Q: What is the target, and where does the binder sit?

A: It is a bacterial ribbon-helix-helix domain-containing protein. An antibody Fv is modelled against its helices and a short connecting loop. All structures and outcomes here come from computation, not measurement.

Q: The target sequence is: MNDGARLDARNVKRSLSIAGHSTSISIEEPFWRALKALAAEENISLATLVARIDGERKEIGLSSALRLHVLRALQEKTAR

The starting antibody, numbered sequentially along each chain, is: VH: QVQLQESGPGLVKPSQTLSLTCSFSGFSSKYNYTTNGWIRQPSGKGLEWLAYIFSERLTEYNPSLKSRLTISKDTSKNQVSLKITSVTAADTAVYFCARSERAKGSYWGQGTLVTVSS VL: DIQMTQSTSSLSASVGDRVTITCRASQRTDDFVAWYQQKPGKAVKLLIYYTSNLLSGVPSRFSGSGSGTDYTLTISSLQQEDFATYFCQQKFDNPFTFGQGTKLEIK

This is the structural model for those sequences.
């Protein structure tokens, strides 16, 4: 019954191949959809976007870096 | 507005290294994410993707050419460079640079012809 | 490697015609397909990204569609400035391959 309210809060595990290595990502579906939309806006693959964020994240966990990326991208859109 | 201009040698002899530079201008927010790349088109033929660079440390290469390609970026000069080693006649093409910016689109230069001839 | 095939290399049409250009992928692209316009002596222009998203500044007569392995670019009412060569590209998996191109010519 709570799927409408909680559906997008679930932390789902996903796998991507990045530079020939399997990378596991646990992230909520709304963030995953937002990452796909951002990759599409740049006309790059989702794997490429994740690889870029992974290479820039330093000590932050990958899932946290991805969520922060989505947040920063949305903030840039509203600041415009 | 973003503008891109390729600069290259015009003529290169076989076995030499081909060096190309792309200069770009226009405003880009430091919060915008960008991709720079190189694409080539042999005379009367289709387009072939060569490489992307996302940062000094994150690059992607066409696997069929990877052993001969080096893409690099000089952010202080707003330049992206491509080197192709050990060129042959098959490397004769118009070379395009391109830049994609989130929320601003994708831009290509007009291309520069490079001929590999002895 | 994913091969992108544009089965028609040349297409003749008149101003005002509806034109459809097709592109077929040898494997799934997850709809990461872009369309480009090339005119002699001019910079190549991105028209459409992610199958159907029109780039800002591109006329609304251009549209894209498709899924799975079959993708199309449509020009709903052809204009004089639309005579050019059109390429599809997949951006799903490296190497990011282009179709061979479809040249749109004046009938």
């Amino acid at each position: 019954m709570n799927d409408g309210a909680r559906l997008d809060a679930r932390n789902v595990k996903r796998s991507l191949s990045i530079a020939g290595h399997s990378t596991s990502i646990s992230i909520e579906e709304p963030f995953w959809r937002a990452l796909k939309a951002l990759a599409a806006e740049e006309n790059i693959s989702l794997a490429t976007l994740v690889a870029r964020i992974d290479g820039e994240r330093k000590e932050i966990g990958l899932s946290s870096a991805l969520r922060l990326h989505v947040l920063r991208a949305l903030q840039e859109k509203t600041a415009r | 507005q973003v503008q891109l201009q390729e600069s290259g040698p015009g003529l290169v002899k076989p076995s030499q290294t081909l060096s190309l530079t792309c200069s770009f201008s226009g405003f880009s927010s430091k919060y915008n994410y960008t991709t720079n790349g190189w694409i080539r088109q042999p005379s009367g033929k289709g387009l072939e993707w060569l490489a992307y660079i996302f940062s000094e440390r994150l690059t992607e290469y066409n696997p069929s050419l990877k052993s001969r390609l080096t893409i690099s970026k000089d952010t202080s000069k707003n330049q992206v460079s491509l080197k192709i080693t050990s060129v042959t006649a098959a490397d004769t093409a118009v070379y395009f640079c391109a830049r994609s910016e989130r929320a601003k689109g994708s831009y290509w230069g007009q291309g520069t012809l490079v001929t590999v001839s002895s | 490697d994913i091969q992108m095939t544009q089965s028609t290399s040349s297409l003749s049409a008149s101003v005002g015609d509806r034109v459809t250009i097709t592109c077929r992928a040898s494997q799934r692209t997850d709809d990461f397909v872009a369309w480009y316009q090339q005119k002699p002596g001019k910079a190549v222009k991105l028209l459409i990204y992610y199958t159907s998203n029109l780039l800002s500044g591109v006329p609304s007569r251009f549209s894209g569609s498709g899924s799975g392995t079959d993708y199309t670019l449509t020009i709903s009412s052809l204009q004089q400035e639309d005579f050019a060569t059109y390429f599809c590209q997949q951006k799903f998996d490296n190497p990011f391959t282009f179709g061979q191109g479809t040249k749109l010519e004046i009938k």

The first round makes heavy-chain T35V and L58S. Thr35 grazes target Glu42, Ile44 and Arg52, and Leu58 rests against that arginine. How does the pair rate?

A: Very harmful, most likely. No reliable pose emerges, so neither swap can be singled out.

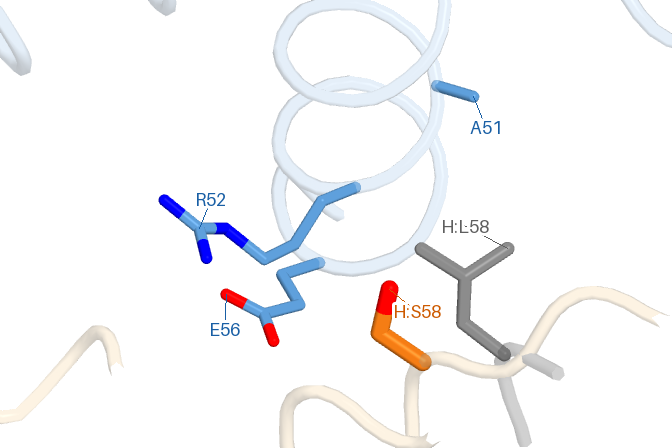
Heavy-chain L58S near target Ala51, Arg52 and Glu56, with the old side chain gray, the new one orange and target residues blue. These views use one predicted model apiece and draw its polar contacts as dashes; the description keeps to bonds found in a majority of the models.

Q: Heavy-chain Arg102 contacts target Leu38 and Glu41, salt-bridges Glu42 and hydrogen-bonds to His69, though it lies near the target's positive Arg52. Would R102F compromise the hold?

A: Probably, and severely. The antibody has no dependable placement, plausibly because phenylalanine can supply neither the salt bridge nor the hydrogen bond.

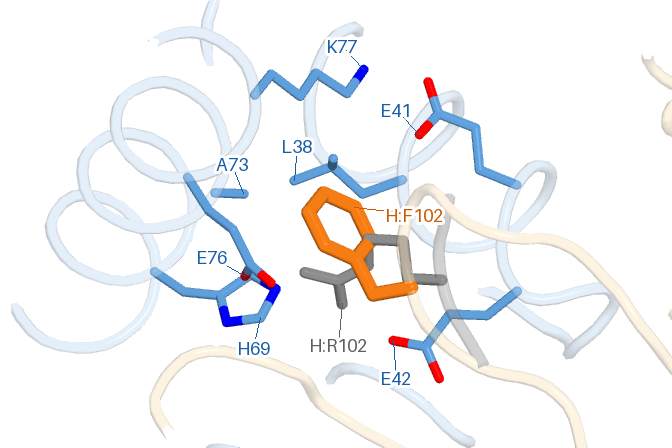
Heavy-chain R102F near target Leu38, Glu41, Glu42 and His69.

Q: Heavy-chain Tyr33 leans on target Arg52 and His69. Is the Y33N version a better binder?

A: They are predicted to be on par, so the start stays. Asn33 touches target Glu42 and hydrogen-bonds to Arg52, perhaps compensating for the missing ring.

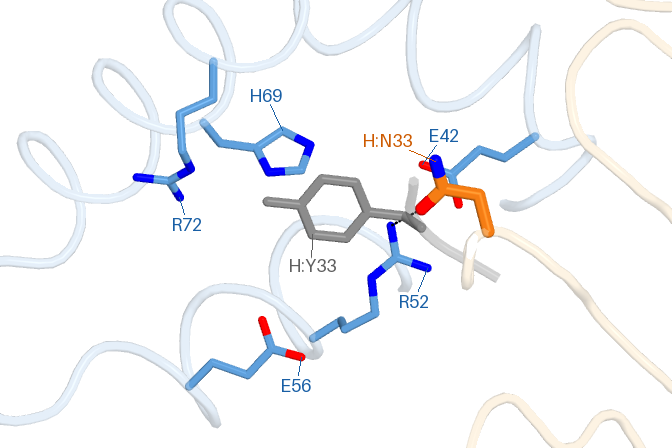
Heavy-chain Y33N near target Glu42, Arg52 and His69.

Q: What is expected of heavy-chain S106Y with light-chain Y50F? Ser106 has no steady contact, and Tyr50 lies against target Ala40.

A: Probably improved binding, and both swaps carry forward. Tyr106 meets target Asn43, while Phe50 spreads across target Lys36, Ala37 and Ala40. A ring without a hydroxyl may suit that alanine patch, though either swap could supply the gain.

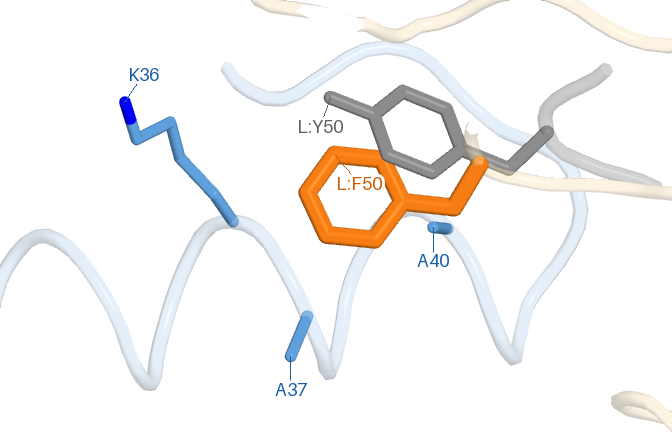
Light-chain Y50F near target Lys36, Ala37 and Ala40.

Q: Light-chain Phe92 only brushes target Ser45. How does F92G rate?

A: Most likely very harmful, with no convincing pose. So faint a contact does not explain that, but glycine may make the CDR-L3 loop too flexible.

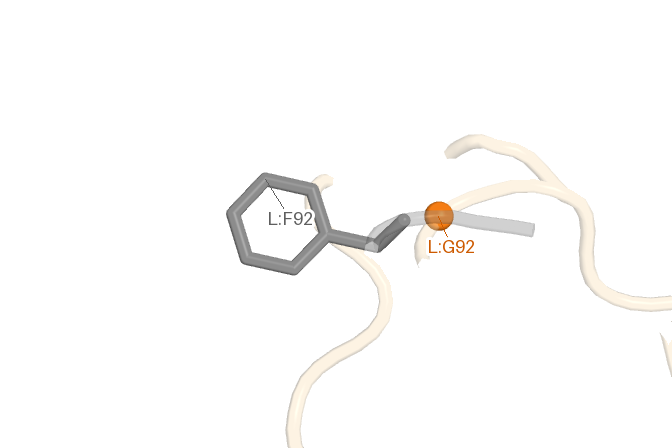
Light-chain F92G, with no target residue close enough to draw.

Q: Light-chain Tyr49 rests on target Ala40 and Glu41, and light-chain Phe96 on target Ser45. Would Y49N with F96M compromise the hold?

A: Unlikely; it probably stays the same, and neither is kept. The pose shifts, Asn49 hydrogen-bonds to target Asn43 and the Ala40 backbone, and Met96 still touches target Ser45. Polar contacts may offset lost packing.

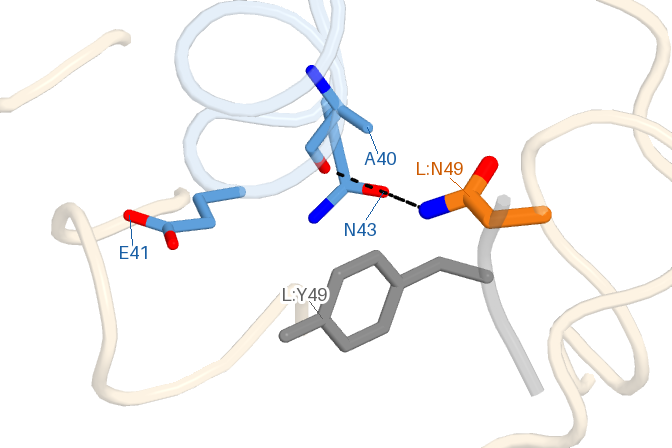
Light-chain Y49N near target Ala40, Glu41 and Asn43.

Q: Light-chain Lys91 hydrogen-bonds to target Asn43. Does K91L beat the best design so far?

A: They are modelled as about equal, so lysine stays. Leucine nestles against target Asn43 and Ile44, while light-chain Tyr36 picks up a hydrogen bond to that asparagine, apparently an even trade.

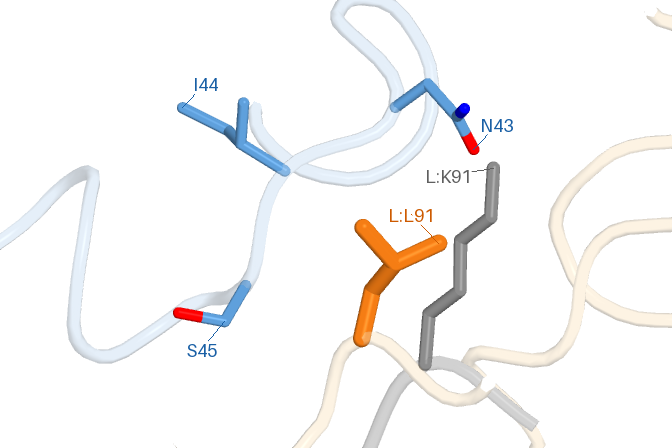
Light-chain K91L near target Asn43, Ile44 and Ser45.

Q: What should heavy-chain Y31W and F54S do? Tyr31 has no lasting contact, while Phe54 covers target Ile44, Thr48 and Arg52.

A: They probably improve binding, and both are kept. Trp31 has no steady partner either, and Ser54 just skims target Ile44. However, heavy-chain Glu56 now reaches target Arg52, despite nearing the target's own Glu56, and heavy-chain Glu60 gains a hydrogen bond to target Ser45. A smaller residue may let CDR-H2 settle, but the swaps' effects cannot be separated.

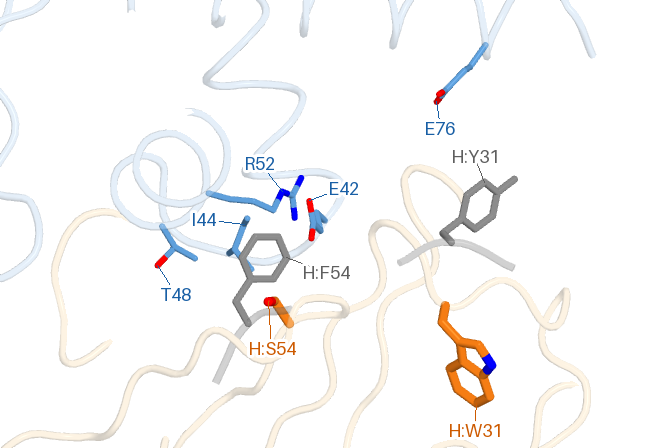
Heavy-chain F54S and Y31W with target Ile44, Thr48, Arg52 and Glu76.

Q: Heavy-chain Thr35 now touches target Ile44 and hydrogen-bonds to the Glu42 backbone. How does T35P rate?

A: Harmful, most likely. Proline keeps the packing but loses the bond, and heavy-chain Tyr33 slips off target Glu42 and His69. Threonine's hydroxyl may help anchor this region.

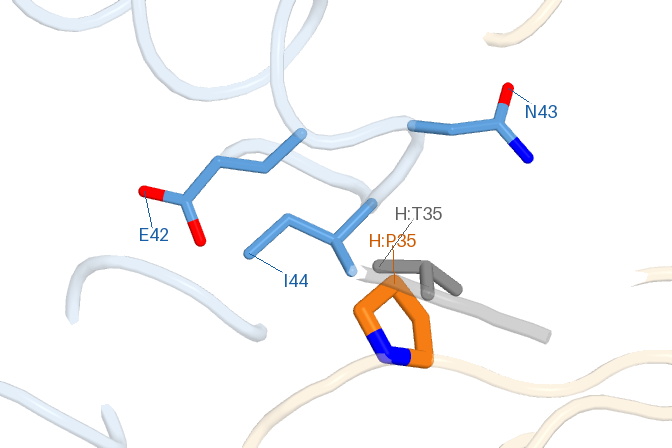
Heavy-chain T35P near target Glu42, Asn43 and Ile44.

Q: Would heavy-chain Y33F with light-chain F50Y loosen the hold? Tyr33 contacts target Glu42, Arg52 and His69, and Phe50 covers target Lys36, Ala37 and Ala40.

A: Yes, likely by a lot. Phe33 keeps its partners, but Tyr50 retains only target Ala40, and heavy-chain Thr35 and Tyr52 lose hydrogen bonds to the target backbone. Removing one hydroxyl and adding another may disturb how the antibody sits.

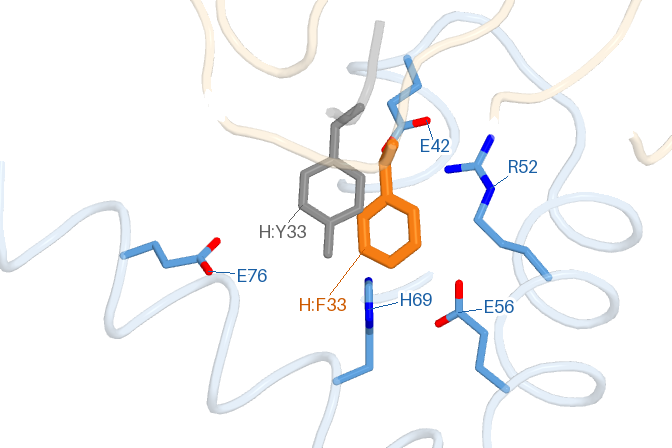
Heavy-chain Y33F near target Glu42, Arg52 and His69.

Q: Heavy-chain Glu60 hydrogen-bonds to target Ser45 and Thr48. Is the E60R version better?

A: No, it is predicted to be far poorer. Arginine bonds only to the serine. A carboxylate can accept bonds from both hydroxyls, an arrangement that a long, positive donor probably cannot reproduce.

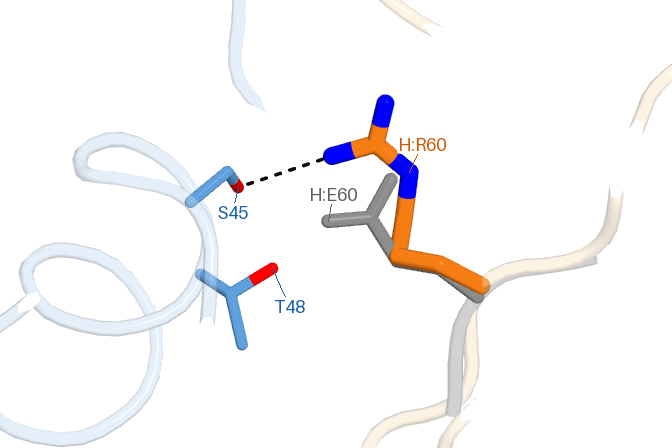
Heavy-chain E60R near target Ser45 and Thr48.

Q: What is expected from heavy-chain S55R plus light-chain F32Y? Ser55 grazes target Glu42 and Arg52, and Phe32 sits on target Lys36 and Ala40.

A: Probably much weaker binding. Arg55 finds no stable partner, and although Tyr32 keeps both contacts, light-chain Phe50 leaves target Ala40. Crowding there or repulsion from target Arg52 could contribute, but the contacts hardly explain so large a drop.

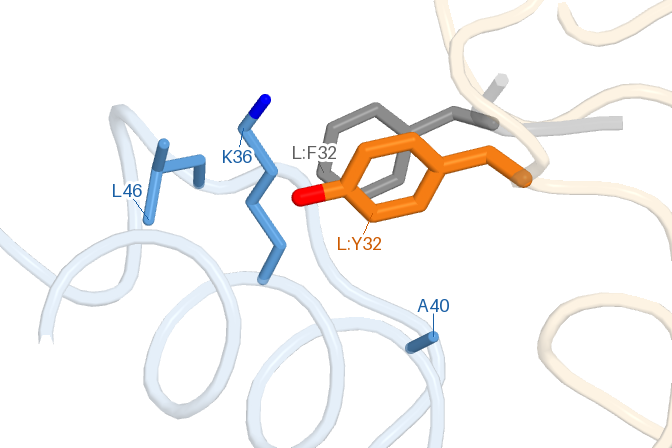
Light-chain F32Y near target Lys36, Ala40 and Leu46.

Q: How do heavy-chain Y52I and light-chain D30E rate? Tyr52 presses on target Ile44 and Thr48 and hydrogen-bonds to Ser45 and Thr48. Asp30 lies against target Lys36 in a salt bridge.

A: Harmful, most likely. Glu30 preserves the bridge, whereas Ile52 keeps only the packing against target Thr48. Losing tyrosine's hydrogen bonds seems the likelier cause, though the pairing leaves that open.

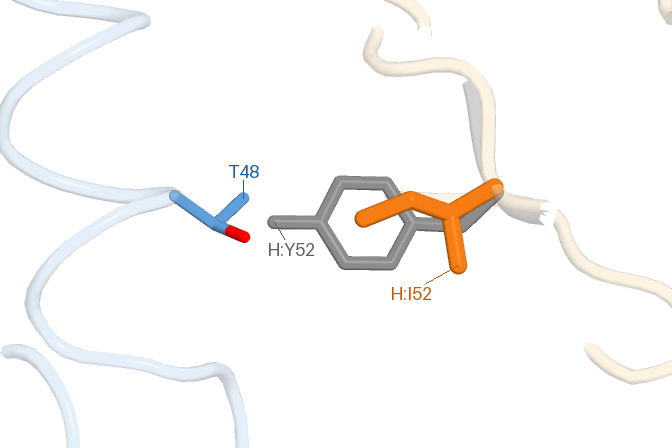
Heavy-chain Y52I near target Thr48, with the old binder laid onto the new pose.

Q: Heavy-chain Ser100 hydrogen-bonds to the backbone of target Glu42, and light-chain Phe50 covers the alanine patch. Would S100L with F50Y compromise the hold?

A: Yes, probably greatly, and no trustworthy pose remains. Leucine's side chain cannot make that bond and may not fit, while the tyrosine may add its own cost.

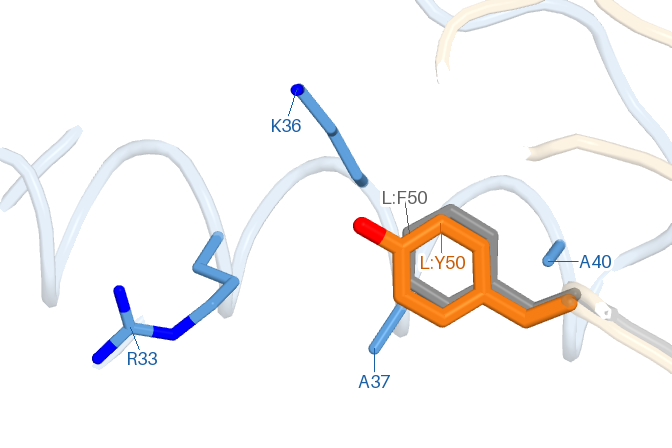
Light-chain F50Y laid onto the earlier design's pose, near target Arg33, Lys36, Ala37 and Ala40.

Q: Do heavy-chain Y33F and T35G make a better binder? Tyr33 rests on target Glu42, Arg52 and His69, and Thr35 holds target Ile44 and the Glu42 backbone.

A: No, the prediction is poorer. The pose moves, neither new residue keeps a steady contact, and heavy-chain Tyr52 loses its bonds to target Ser45 and Thr48. This again suggests an anchoring role for Thr35, without clearing Phe33.

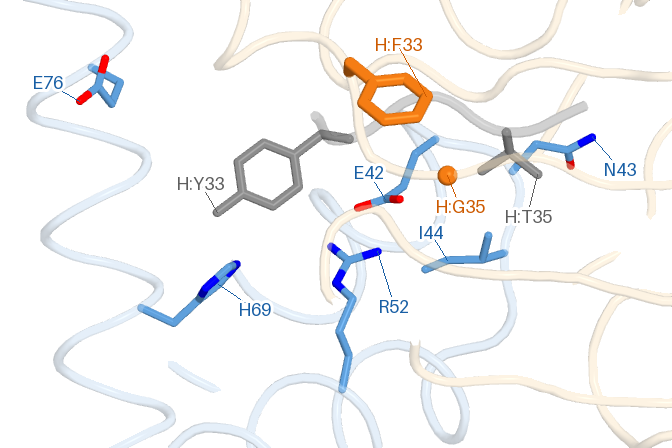
Heavy-chain Y33F and T35G near target Glu42, Ile44, Arg52 and His69.

Q: Light-chain Phe92 currently has no consistent target contact. What is expected of F92E?

A: Probably improved binding, and the swap is kept. Glu92 forms a salt bridge with target Lys36, and light-chain Asp30 and Asp31 gain bridges to target Arg33. Extra negative charge appears to suit this basic stretch of helix.

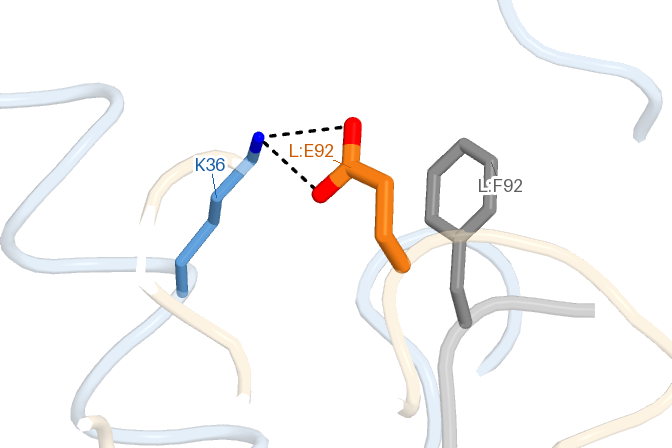
Light-chain F92E near target Lys36.

Q: How does heavy-chain R102Y with light-chain F32E rate? Arg102 now salt-bridges target Glu76, and Phe32 spans target Lys36, Ala39 and Ala40.

A: Harmful, most likely. Tyr102 trades the bridge for contact with target Leu38, and Glu32 touches only target Lys36. Both the lost charge pair and the lost alanine contacts could matter.

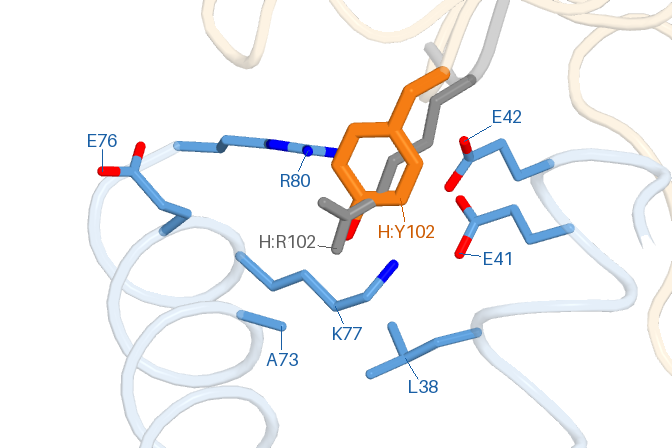
Heavy-chain R102Y near target Leu38, Glu41, Glu42 and Glu76.

Q: Would light-chain D31E and F50Y weaken the hold? Asp31 salt-bridges target Arg33, and Phe50 lies across target Arg33, Lys36, Ala37 and Ala40.

A: Yes, probably. Glu31 has no steady contact, light-chain Asp30 also loses target Arg33, and Tyr50 keeps just target Lys36 and Ala37. The longer acid, the added hydroxyl or both may spoil the fit.

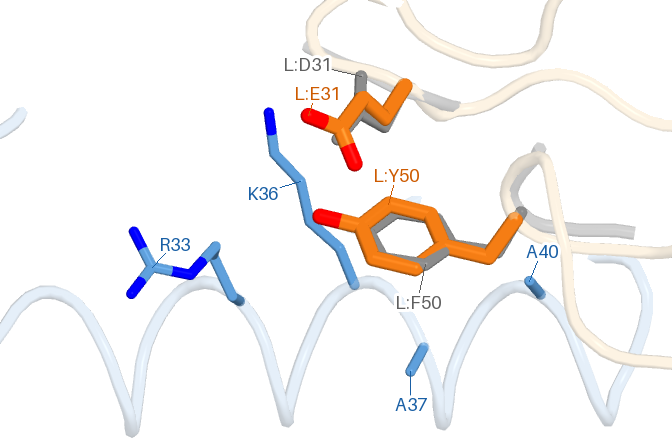
Light-chain F50Y and D31E near target Arg33, Lys36, Ala37 and Ala40.

Q: Which design comes out best overall?

A: The one carrying heavy-chain Y31W, F54S and S106Y with light-chain Y50F and F92E. It ranks far above the start, and its interface is predicted with moderate confidence.

Its sequence is: VH: QVQLQESGPGLVKPSQTLSLTCSFSGFSSKWNYTTNGWIRQPSGKGLEWLAYISSERLTEYNPSLKSRLTISKDTSKNQVSLKITSVTAADTAVYFCARSERAKGYYWGQGTLVTVSS VL: DIQMTQSTSSLSASVGDRVTITCRASQRTDDFVAWYQQKPGKAVKLLIYFTSNLLSGVPSRFSGSGSGTDYTLTISSLQQEDFATYFCQQKEDNPFTFGQGTKLEIK

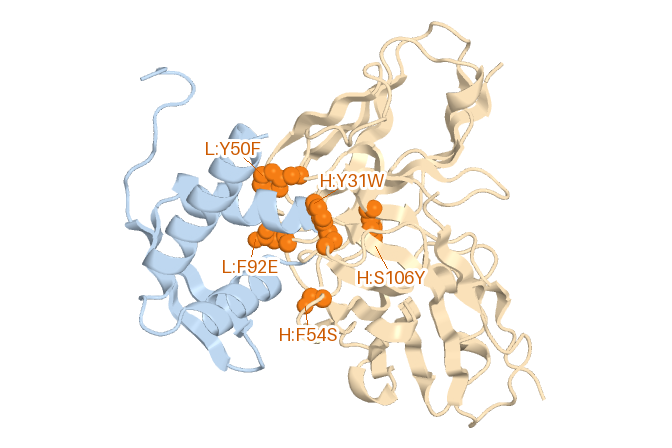
The final complex, with the target pale blue, the binder pale orange and side chains that differ from the start as orange spheres.

Q: What does this target want from a binder?

A: Along target Glu42 to Thr48, the predictions favor well-placed hydrogen bonds from the heavy chain. Small hydroxyl residues, Thr35 and Ser100, meet the target's Glu42 backbone. Heavy-chain Tyr106 meets target Asn43, and heavy-chain Tyr52 and Glu60 share target Ser45 and Thr48. They also favor heavy-chain Arg102 near the target's glutamates, with heavy-chain Tyr33, Glu56 and Leu58 around target Arg52.

On the light chain, they favor Phe32 and Phe50 over the target's alanines, and the acids Asp30, Asp31 and Glu92 facing target Arg33 and Lys36. Heavy-chain position 33 and light-chain positions 49, 91 and 96 tolerate some change.

They disfavor heavy-chain Pro35, Arg60 and Phe102, and light-chain Gly92. Restoring light-chain Tyr50 or replacing heavy-chain Tyr52, heavy-chain Ser100 or light-chain Phe32 also looks risky, though that evidence comes only from paired swaps.